Designing a minibinder for a Romboutsia DUF2190 family protein

The target is a DUF2190 family protein from Romboutsia: MARYIRKGDTVQKLNNTEQVILYGDVVKLSTRIGIAASTINPGEVGTVNIVGVYEIKAESDEVLAIGETVYLNESGNITKTVGNVVVGIAVEDKASGTPFARVKIG

The starting binder: NLLISKEEAKKALEEVIEIEKNGFPSSKKEQRKLIKKMMGVALSLDIPEEPKNEALTHLKRASWYVDAPRTEKSQKEFRKEMRKALEIVKRANQ

Backbone model:
């Protein structure tokens, strides 16, 4: 049995670090990611998007095809190499040499 | 960190304007330093949220090209993104 609460496109997250989380930053959420919906200063609670299409820094030398599952590596880059942090899928082809990917998270 | 006083941010903006006139730096280290400086400026000036976020977006894209293979194309994209960010901040600060 399940009860509807809300659409679930966002979460609220406390920035408990000493660093500013900038608008558009990738935020690790355990084994998934979100994208900061605003700049979140240390000690503040801010909105993090968990659904949507975003441009995210990627391994430049990798080629991606639409529909490929992508991950976030230890360097903070999108990669097709399987890892512990699942980002989502590529929604556009990516050529080698392009330093970002367009991906759907959520 | 990135946050600086409003007075410091105004001085930094004038410095970046002068740097653009003389040509953005070509070394990776100096390019990263300039991007950080501009992010601090955008965050610390009293400008509206929408243009601030737009400038930050261009500065992030600039950083991706700095970290990409160091080709003529990547460097042109770096300079383009930096100019866009600077123009947004200049206009919003008027």
């Amino acid at each position: 049995m399940a009860r509807y609460i809300r659409k679930g496109d966002t979460v609220q997250k406390l920035n408990n670090t000493e660093q500013v989380i900038l608008y558009g930053d990738v935020v690790k959420l355990s084994t998934r990611i979100g994208i900061a919906a605003s700049t979140i200063n240390p000690g503040e609670v801010g909105t993090v998007n968990i659904v949507g299409v975003y441009e995210i820094k990627a391994e430049s030398d990798e080629v991606l095809a639409i529909g490929e599952t992508v991950y976030l590596n230890e360097s903070g880059n999108i990669t097709k190499t399987v890892g512990n942090v699942v980002v989502g899928i590529a929604v556009e082809d990516k050529a080698s040499g392009t330093p970002f990917a367009r991906v759907k998270i959520g | 960190n990135l946050l600086i006083s409003k007075e410091e941010a105004k001085k930094a903006l004038e410095e970046v304007i002068e740097i653009e006139k003389n040509g953005f730096p070509s070394s990776k280290k100096e390019q990263r330093k300039l991007i950080k400086k501009m992010m601090g400026v955008a965050l610390s000036l009293d400008i509206p949220e929408e243009p601030k976020n737009e400038a930050l977006t261009h500065l992030k894209r600039a950083s991706w090209y700095v970290d990409a293979p160091r080709t003529e194309k990547s460097q042109k994209e770096f300079r383009k993104e930096m100019r866009k960010a600077l123009e947004i901040v200049k206009r919003a600060n008027q």

Every structure and outcome here is computed, not measured.

Q: We begin with E49Q, L56D and P69R. In the binder's third helix, Glu49 grazes target Ser38, and Leu56 grazes target Tyr23 and Thr39; loop residue Pro69 rests on target Ser60. How do these substitutions affect the bound state?

A: It is predicted to be greatly destabilised. Gln49 and Asp56 make no lasting contact, while Arg69 pairs with target Asp61. The binder shifts, and its Leu2, Met39 and Leu43 leave target Leu22, probably costing more than the new salt bridge returns.

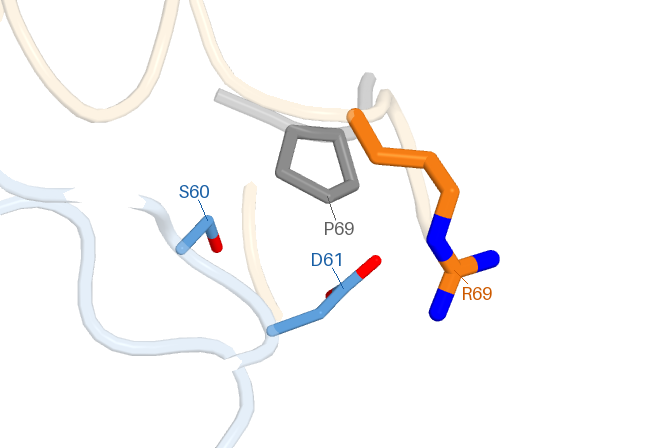
P69R beside target Ser60 and Asp61, with the old side chain gray, the new one orange and target residues blue. These views use one predicted model apiece and draw its polar contacts as dashes; the discussion ignores those that don't recur across predictions.

Q: Binder Leu43, in the second helix, touches target Leu22. In the third, Asn53 meets target Tyr23, while Lys60 touches target Gly24 and forms a salt bridge with Asp25. Does the L43Y, N53S, K60A variant lose or gain affinity?

A: It loses much predicted affinity. Tyr43 and Ser53 hydrogen-bond to target Tyr23, but binder Ala60, Met39 and Pro69 lose their contacts. No single substitution can be blamed.

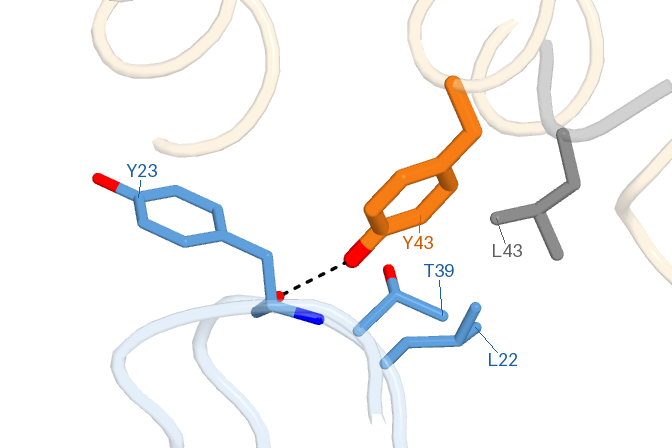
L43Y beside target Leu22, Tyr23 and Thr39.

Q: Trp64, in the binder's third helix, lies against target Glu55, Ile56, Lys57, Pro99 and Phe100. Does W64L reduce binding?

A: Yes, predicted binding falls sharply. Leu64 reaches only target Lys57 and Phe100. Leucine is hydrophobic too, but apparently too small to replace the broad indole ring.

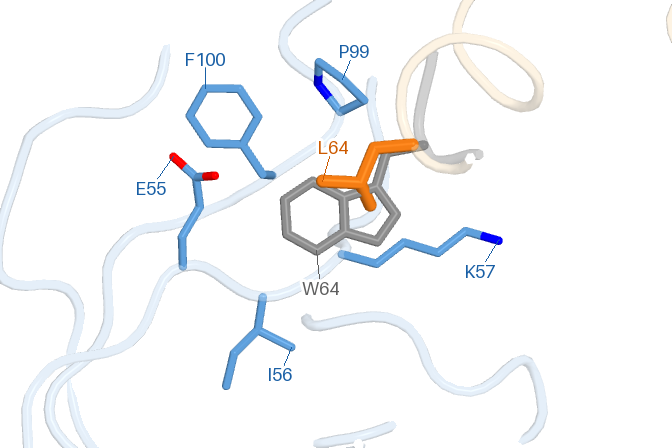
W64L among target Glu55, Ile56, Lys57, Pro99 and Phe100.

Q: Return to binder Lys60, which meets target Gly24 and Asp25. Is K60I alone harmful or helpful to the complex?

A: Very harmful, by prediction. Ile60 keeps the Gly24 contact but loses the salt bridge, while binder Leu43 gains target Thr39. A bulky, branched, nonpolar group may sit poorly beside the target's aspartate.

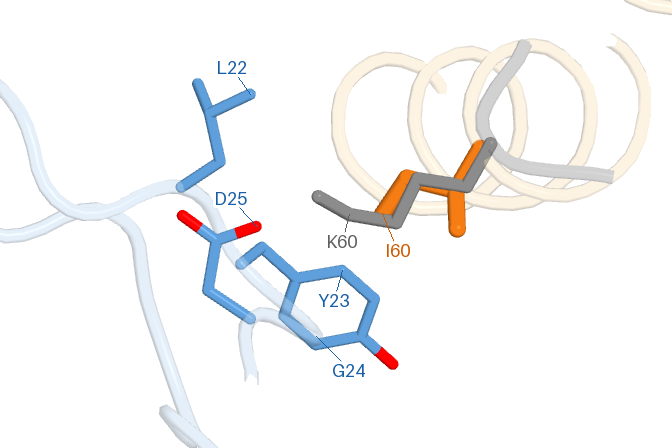
K60I beside target Leu22, Tyr23, Gly24 and Asp25.

Q: Binder loop residue Leu3 brushes target Asn41, second-helix Met39 touches target Leu22, and third-helix Asp67 forms a salt bridge with target Lys57. Do L3A, M39F and D67N reduce affinity?

A: Yes, computed affinity drops steeply. Phe39 holds target Leu22, but binder Leu2 slips off it, and Ala3 and Asn67 have no steady partners. Neutral asparagine cannot keep the salt bridge, which may contribute.

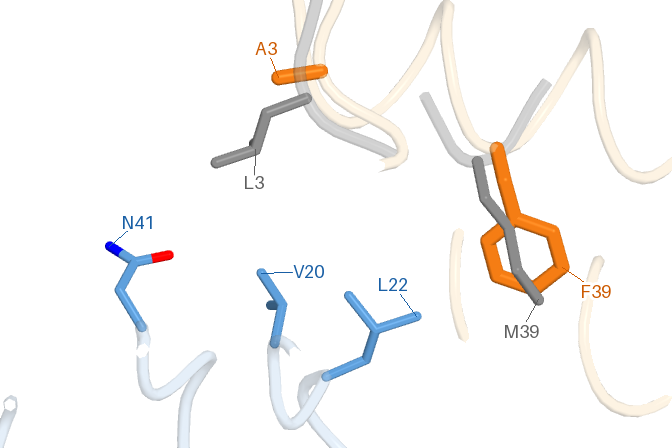
M39F and L3A near target Val20, Leu22 and Asn41.

Q: Binder Leu43 sits against target Leu22. How would you characterise the impact of L43I on the bound state?

A: The modelled bound state is stabilised, and this becomes the best design so far. Ile43 keeps target Leu22 and adds Val20. Branching nearer the backbone seems to fit this hydrophobic patch better.

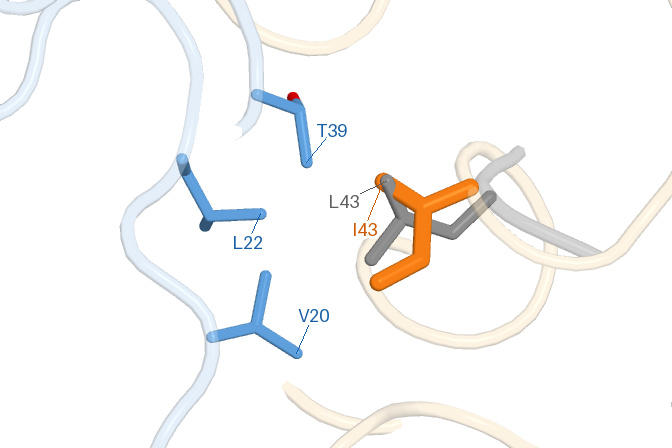
L43I beside target Val20, Leu22 and Thr39.

Q: With Ile43 carried forward, take N1D, K60D and W64Y. The binder's terminal Asn1 skims target Glu18, Gln19, Val20 and Pro42; Lys60 pairs with target Asp25; Trp64 covers the patch around target Phe100. Is affinity lost or gained?

A: A large loss is predicted. Asp1 and Tyr64 hydrogen-bond to the target backbone, but Tyr64 misses target Ile56 and Asp60 disengages. Repulsion from target Asp25 and the smaller ring are both plausible causes.

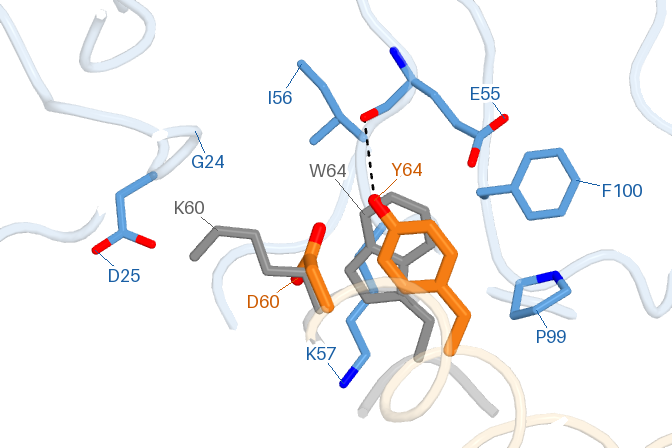
W64Y and K60D with target residues including Asp25, Glu55, Ile56 and Phe100.

Q: In the binder's opening loop, Leu2 touches target Leu22 and Leu3 touches target Val20; further along, Glu49 grazes target Ser38 and Thr39. Do L2T, L3F and E49D reduce binding?

A: Yes, predicted binding weakens. Phe3 stays on target Val20, but binder Ile43 leaves it, and Thr2 and Asp49 hold nothing steadily. Small, polar threonine may cover the hydrophobic patch less well.

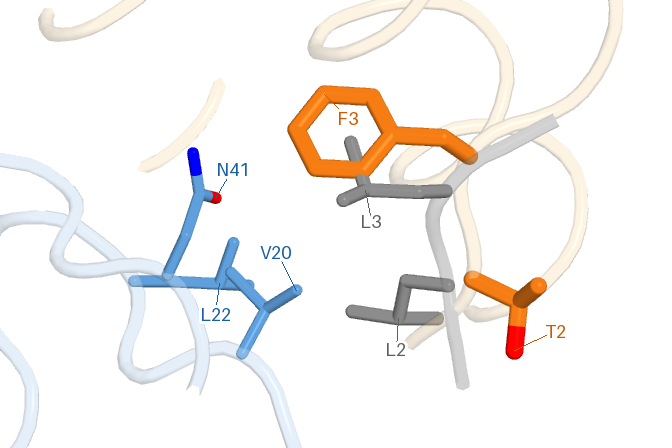
L3F and L2T near target Val20, Leu22 and Asn41.

Q: Binder Leu56 now leans on target Leu22. Is L56F harmful or helpful?

A: Harmful, in the model. Phe56 still touches Leu22, but binder Ile43 loses that contact and Leu3 loses target Val20. The larger ring probably crowds its neighbours.

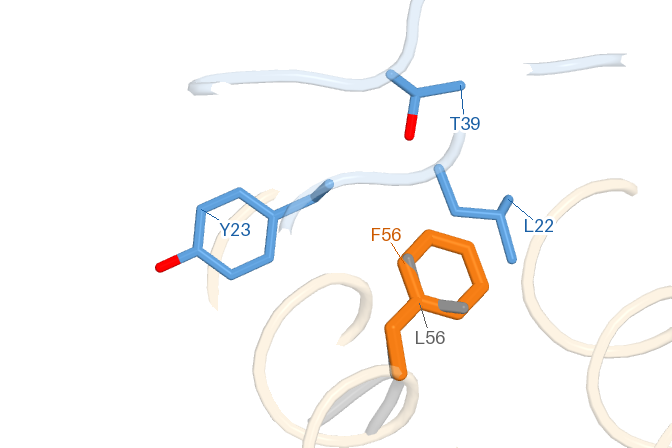
L56F beside target Leu22, Tyr23 and Thr39.

Q: Binder Met39 touches target Leu22, second-helix Ser44 has no steady target partner, and Lys60 meets target Gly24 and Asp25. Do M39K, S44N and K60A reduce affinity?

A: No, they raise predicted affinity, and all three join the best design so far. Lys39 touches target Leu22, presumably through its hydrocarbon stem. Asn44 and Ala60 make no lasting contact, and Ile43 loses target Val20. The contacts do not explain the gain, but this design evidently manages without the Asp25 salt bridge.

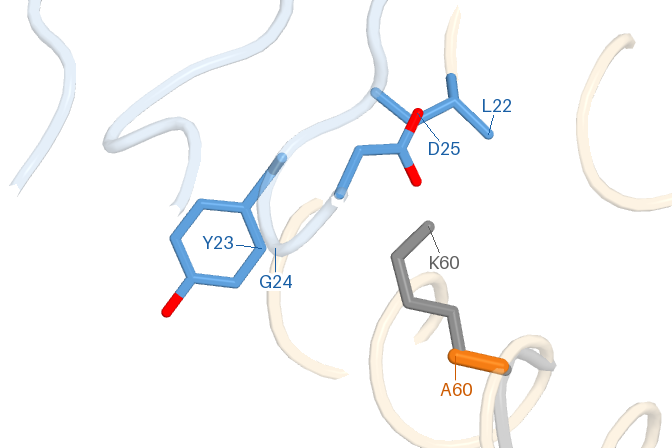
K60A beside target Leu22, Tyr23, Gly24 and Asp25.

Q: Binder Leu3, Leu56 and Asp67 meet target Val20, Leu22 and Lys57, respectively. What do L3G, L56F and D67E do to the bound state?

A: They are predicted to destabilise it severely. Gly3 has no side chain to offer, and Phe56 again holds target Leu22 while Ile43 leaves it, this time for Val20. Glu67 touches Lys57 without a salt bridge, suggesting that reach matters as well as charge.

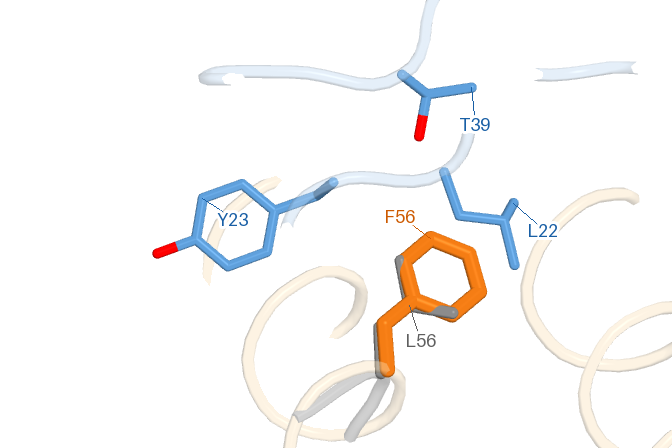
L56F with target Leu22, Tyr23 and Thr39.

Q: Binder Leu3 and Leu56 touch target Val20 and Leu22, and third-helix Arg61 forms a salt bridge with target Glu55. Does the L3I, L56K, R61E variant lose or gain affinity?

A: It loses heavily in the prediction, and no reliable bound arrangement emerges. We can only infer that Glu61 repels target Glu55, or that charged Lys56 suits its hydrophobic surroundings poorly.

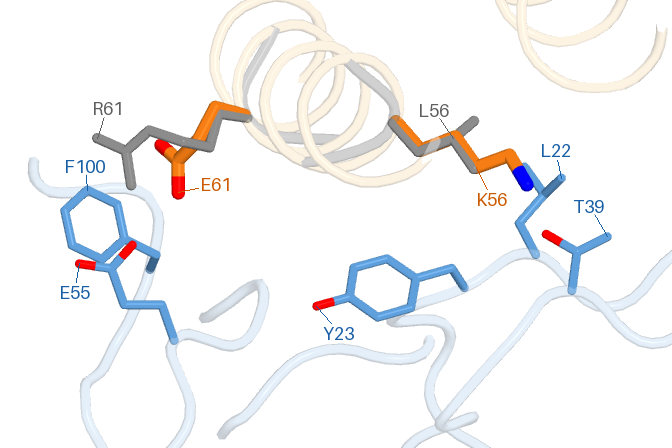
L56K and R61E laid onto the earlier design's pose, near target Leu22, Tyr23, Thr39, Glu55 and Phe100.

Q: Binder Arg61 and Asp67 pair with target Glu55 and Lys57, and Pro69 rests on target Ser60. Do R61M, D67Q and P69E reduce binding?

A: Yes, modelled binding declines. Met61 and Glu69 lose touch with the target, while Gln67 stays against Lys57 and hydrogen-bonds to it. That bond probably cannot make up for the missing charge pairs.

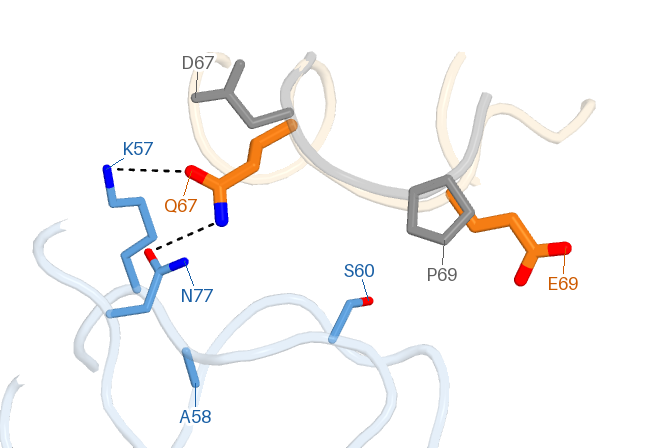
D67Q and P69E near target Lys57, Ala58, Ser60 and Asn77.

Q: Binder Asn53 touches target Tyr23, Trp64 covers the patch around target Phe100, and loop residue Ala68 meets target Pro99. Are N53R, W64Y and A68Y harmful or helpful?

A: They are predicted to be very harmful, although Arg53 and Tyr64 gain hydrogen bonds to target Ala37 and Glu55. Tyr64 again misses target Ile56, Tyr68 takes Pro69's place on target Ser60, and Leu56 leaves target Leu22. New hydrogen bonds seem a poor trade for close packing.

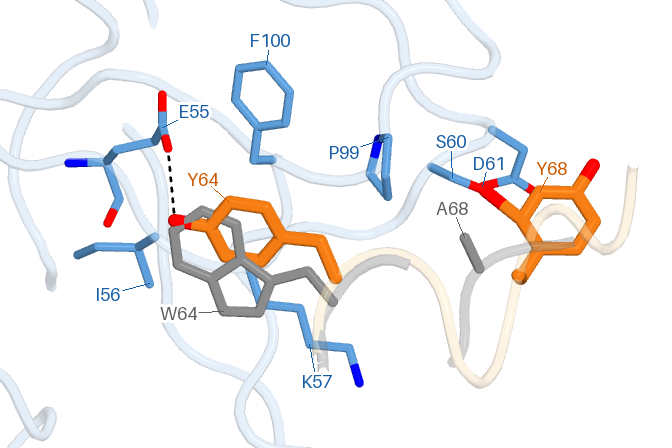
W64Y and A68Y with target residues including Glu55, Ile56, Ser60 and Pro99.

Q: Binder Lys39 touches target Leu22, Glu49 brushes target Ser38, and Arg61 pairs with target Glu55. Do K39D, E49D and R61E reduce affinity?

A: Yes, predicted affinity falls greatly, and the binder cannot be placed with confidence. Both rounds containing R61E end this way, which points to repulsion from target Glu55, though neither isolates it.

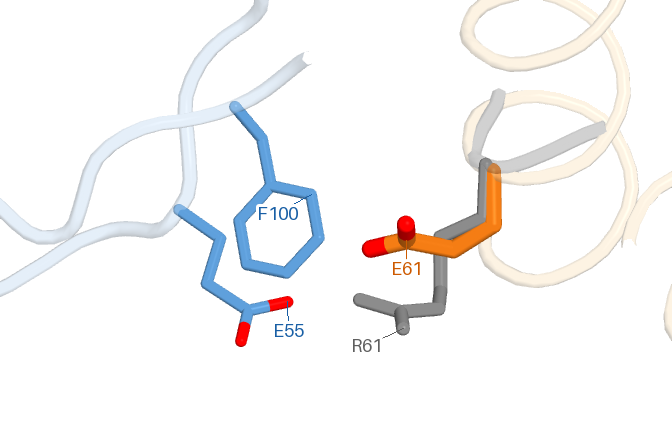
R61E laid onto the earlier design's pose, near target Glu55 and Phe100.

Q: Binder Glu49 lightly touches target Ser38. How does E49D alone affect the bound state?

A: The computed bound state is essentially unaltered, and the substitution is not kept. The shorter Asp49 makes no steady contact, so that light touch probably contributes little.

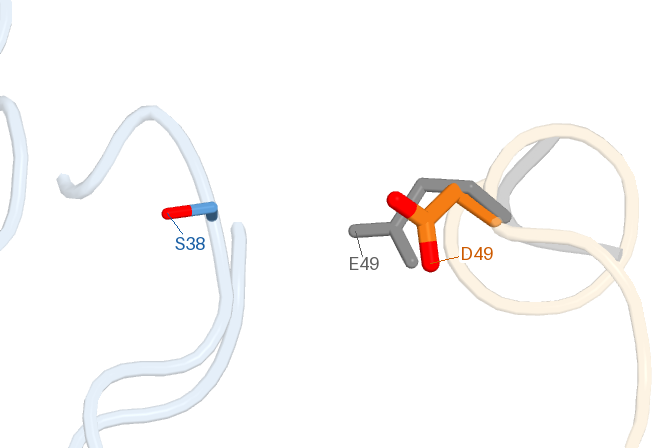
E49D beside target Ser38.

The best design overall carries M39K, L43I, S44N and K60A, and is predicted to bind far better than the start, with a confidently modelled interface: NLLISKEEAKKALEEVIEIEKNGFPSSKKEQRKLIKKMKGVAINLDIPEEPKNEALTHLARASWYVDAPRTEKSQKEFRKEMRKALEIVKRANQ

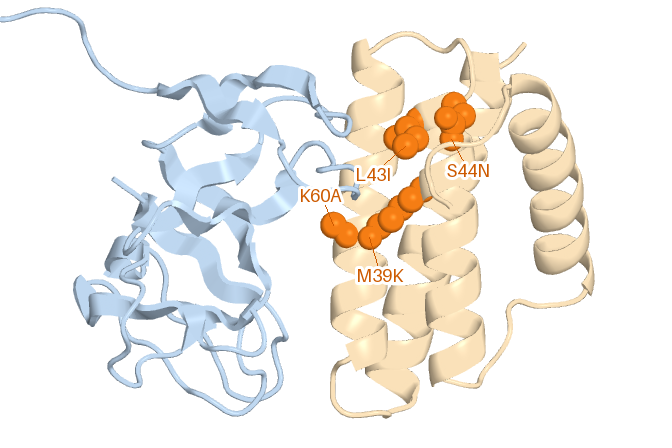
The final complex, with the target pale blue, the binder pale orange and side chains that differ from the start as orange spheres.

What does this target want? The predictions favor a broad aromatic ring at binder position 64, where tryptophan spans target Glu55, Ile56, Lys57, Pro99 and Phe100. Around it they favor Arg61 and Asp67 opposite the target's charges, and compact Ala68 and Pro69, though that evidence comes from combined substitutions.

At target Val20 and Leu22, they favor aliphatic packing from binder Leu2, Leu3, Ile43 and Leu56, with lysine accepted at 39. Binder position 49 takes either acidic residue, and position 60 can be alanine, at least alongside Lys39 and Asn44. They argue against a smaller side chain at 64, phenylalanine at 56, isoleucine at 60 and, less directly, a negative charge at 61 or hydrogen bonds gained at the expense of packing.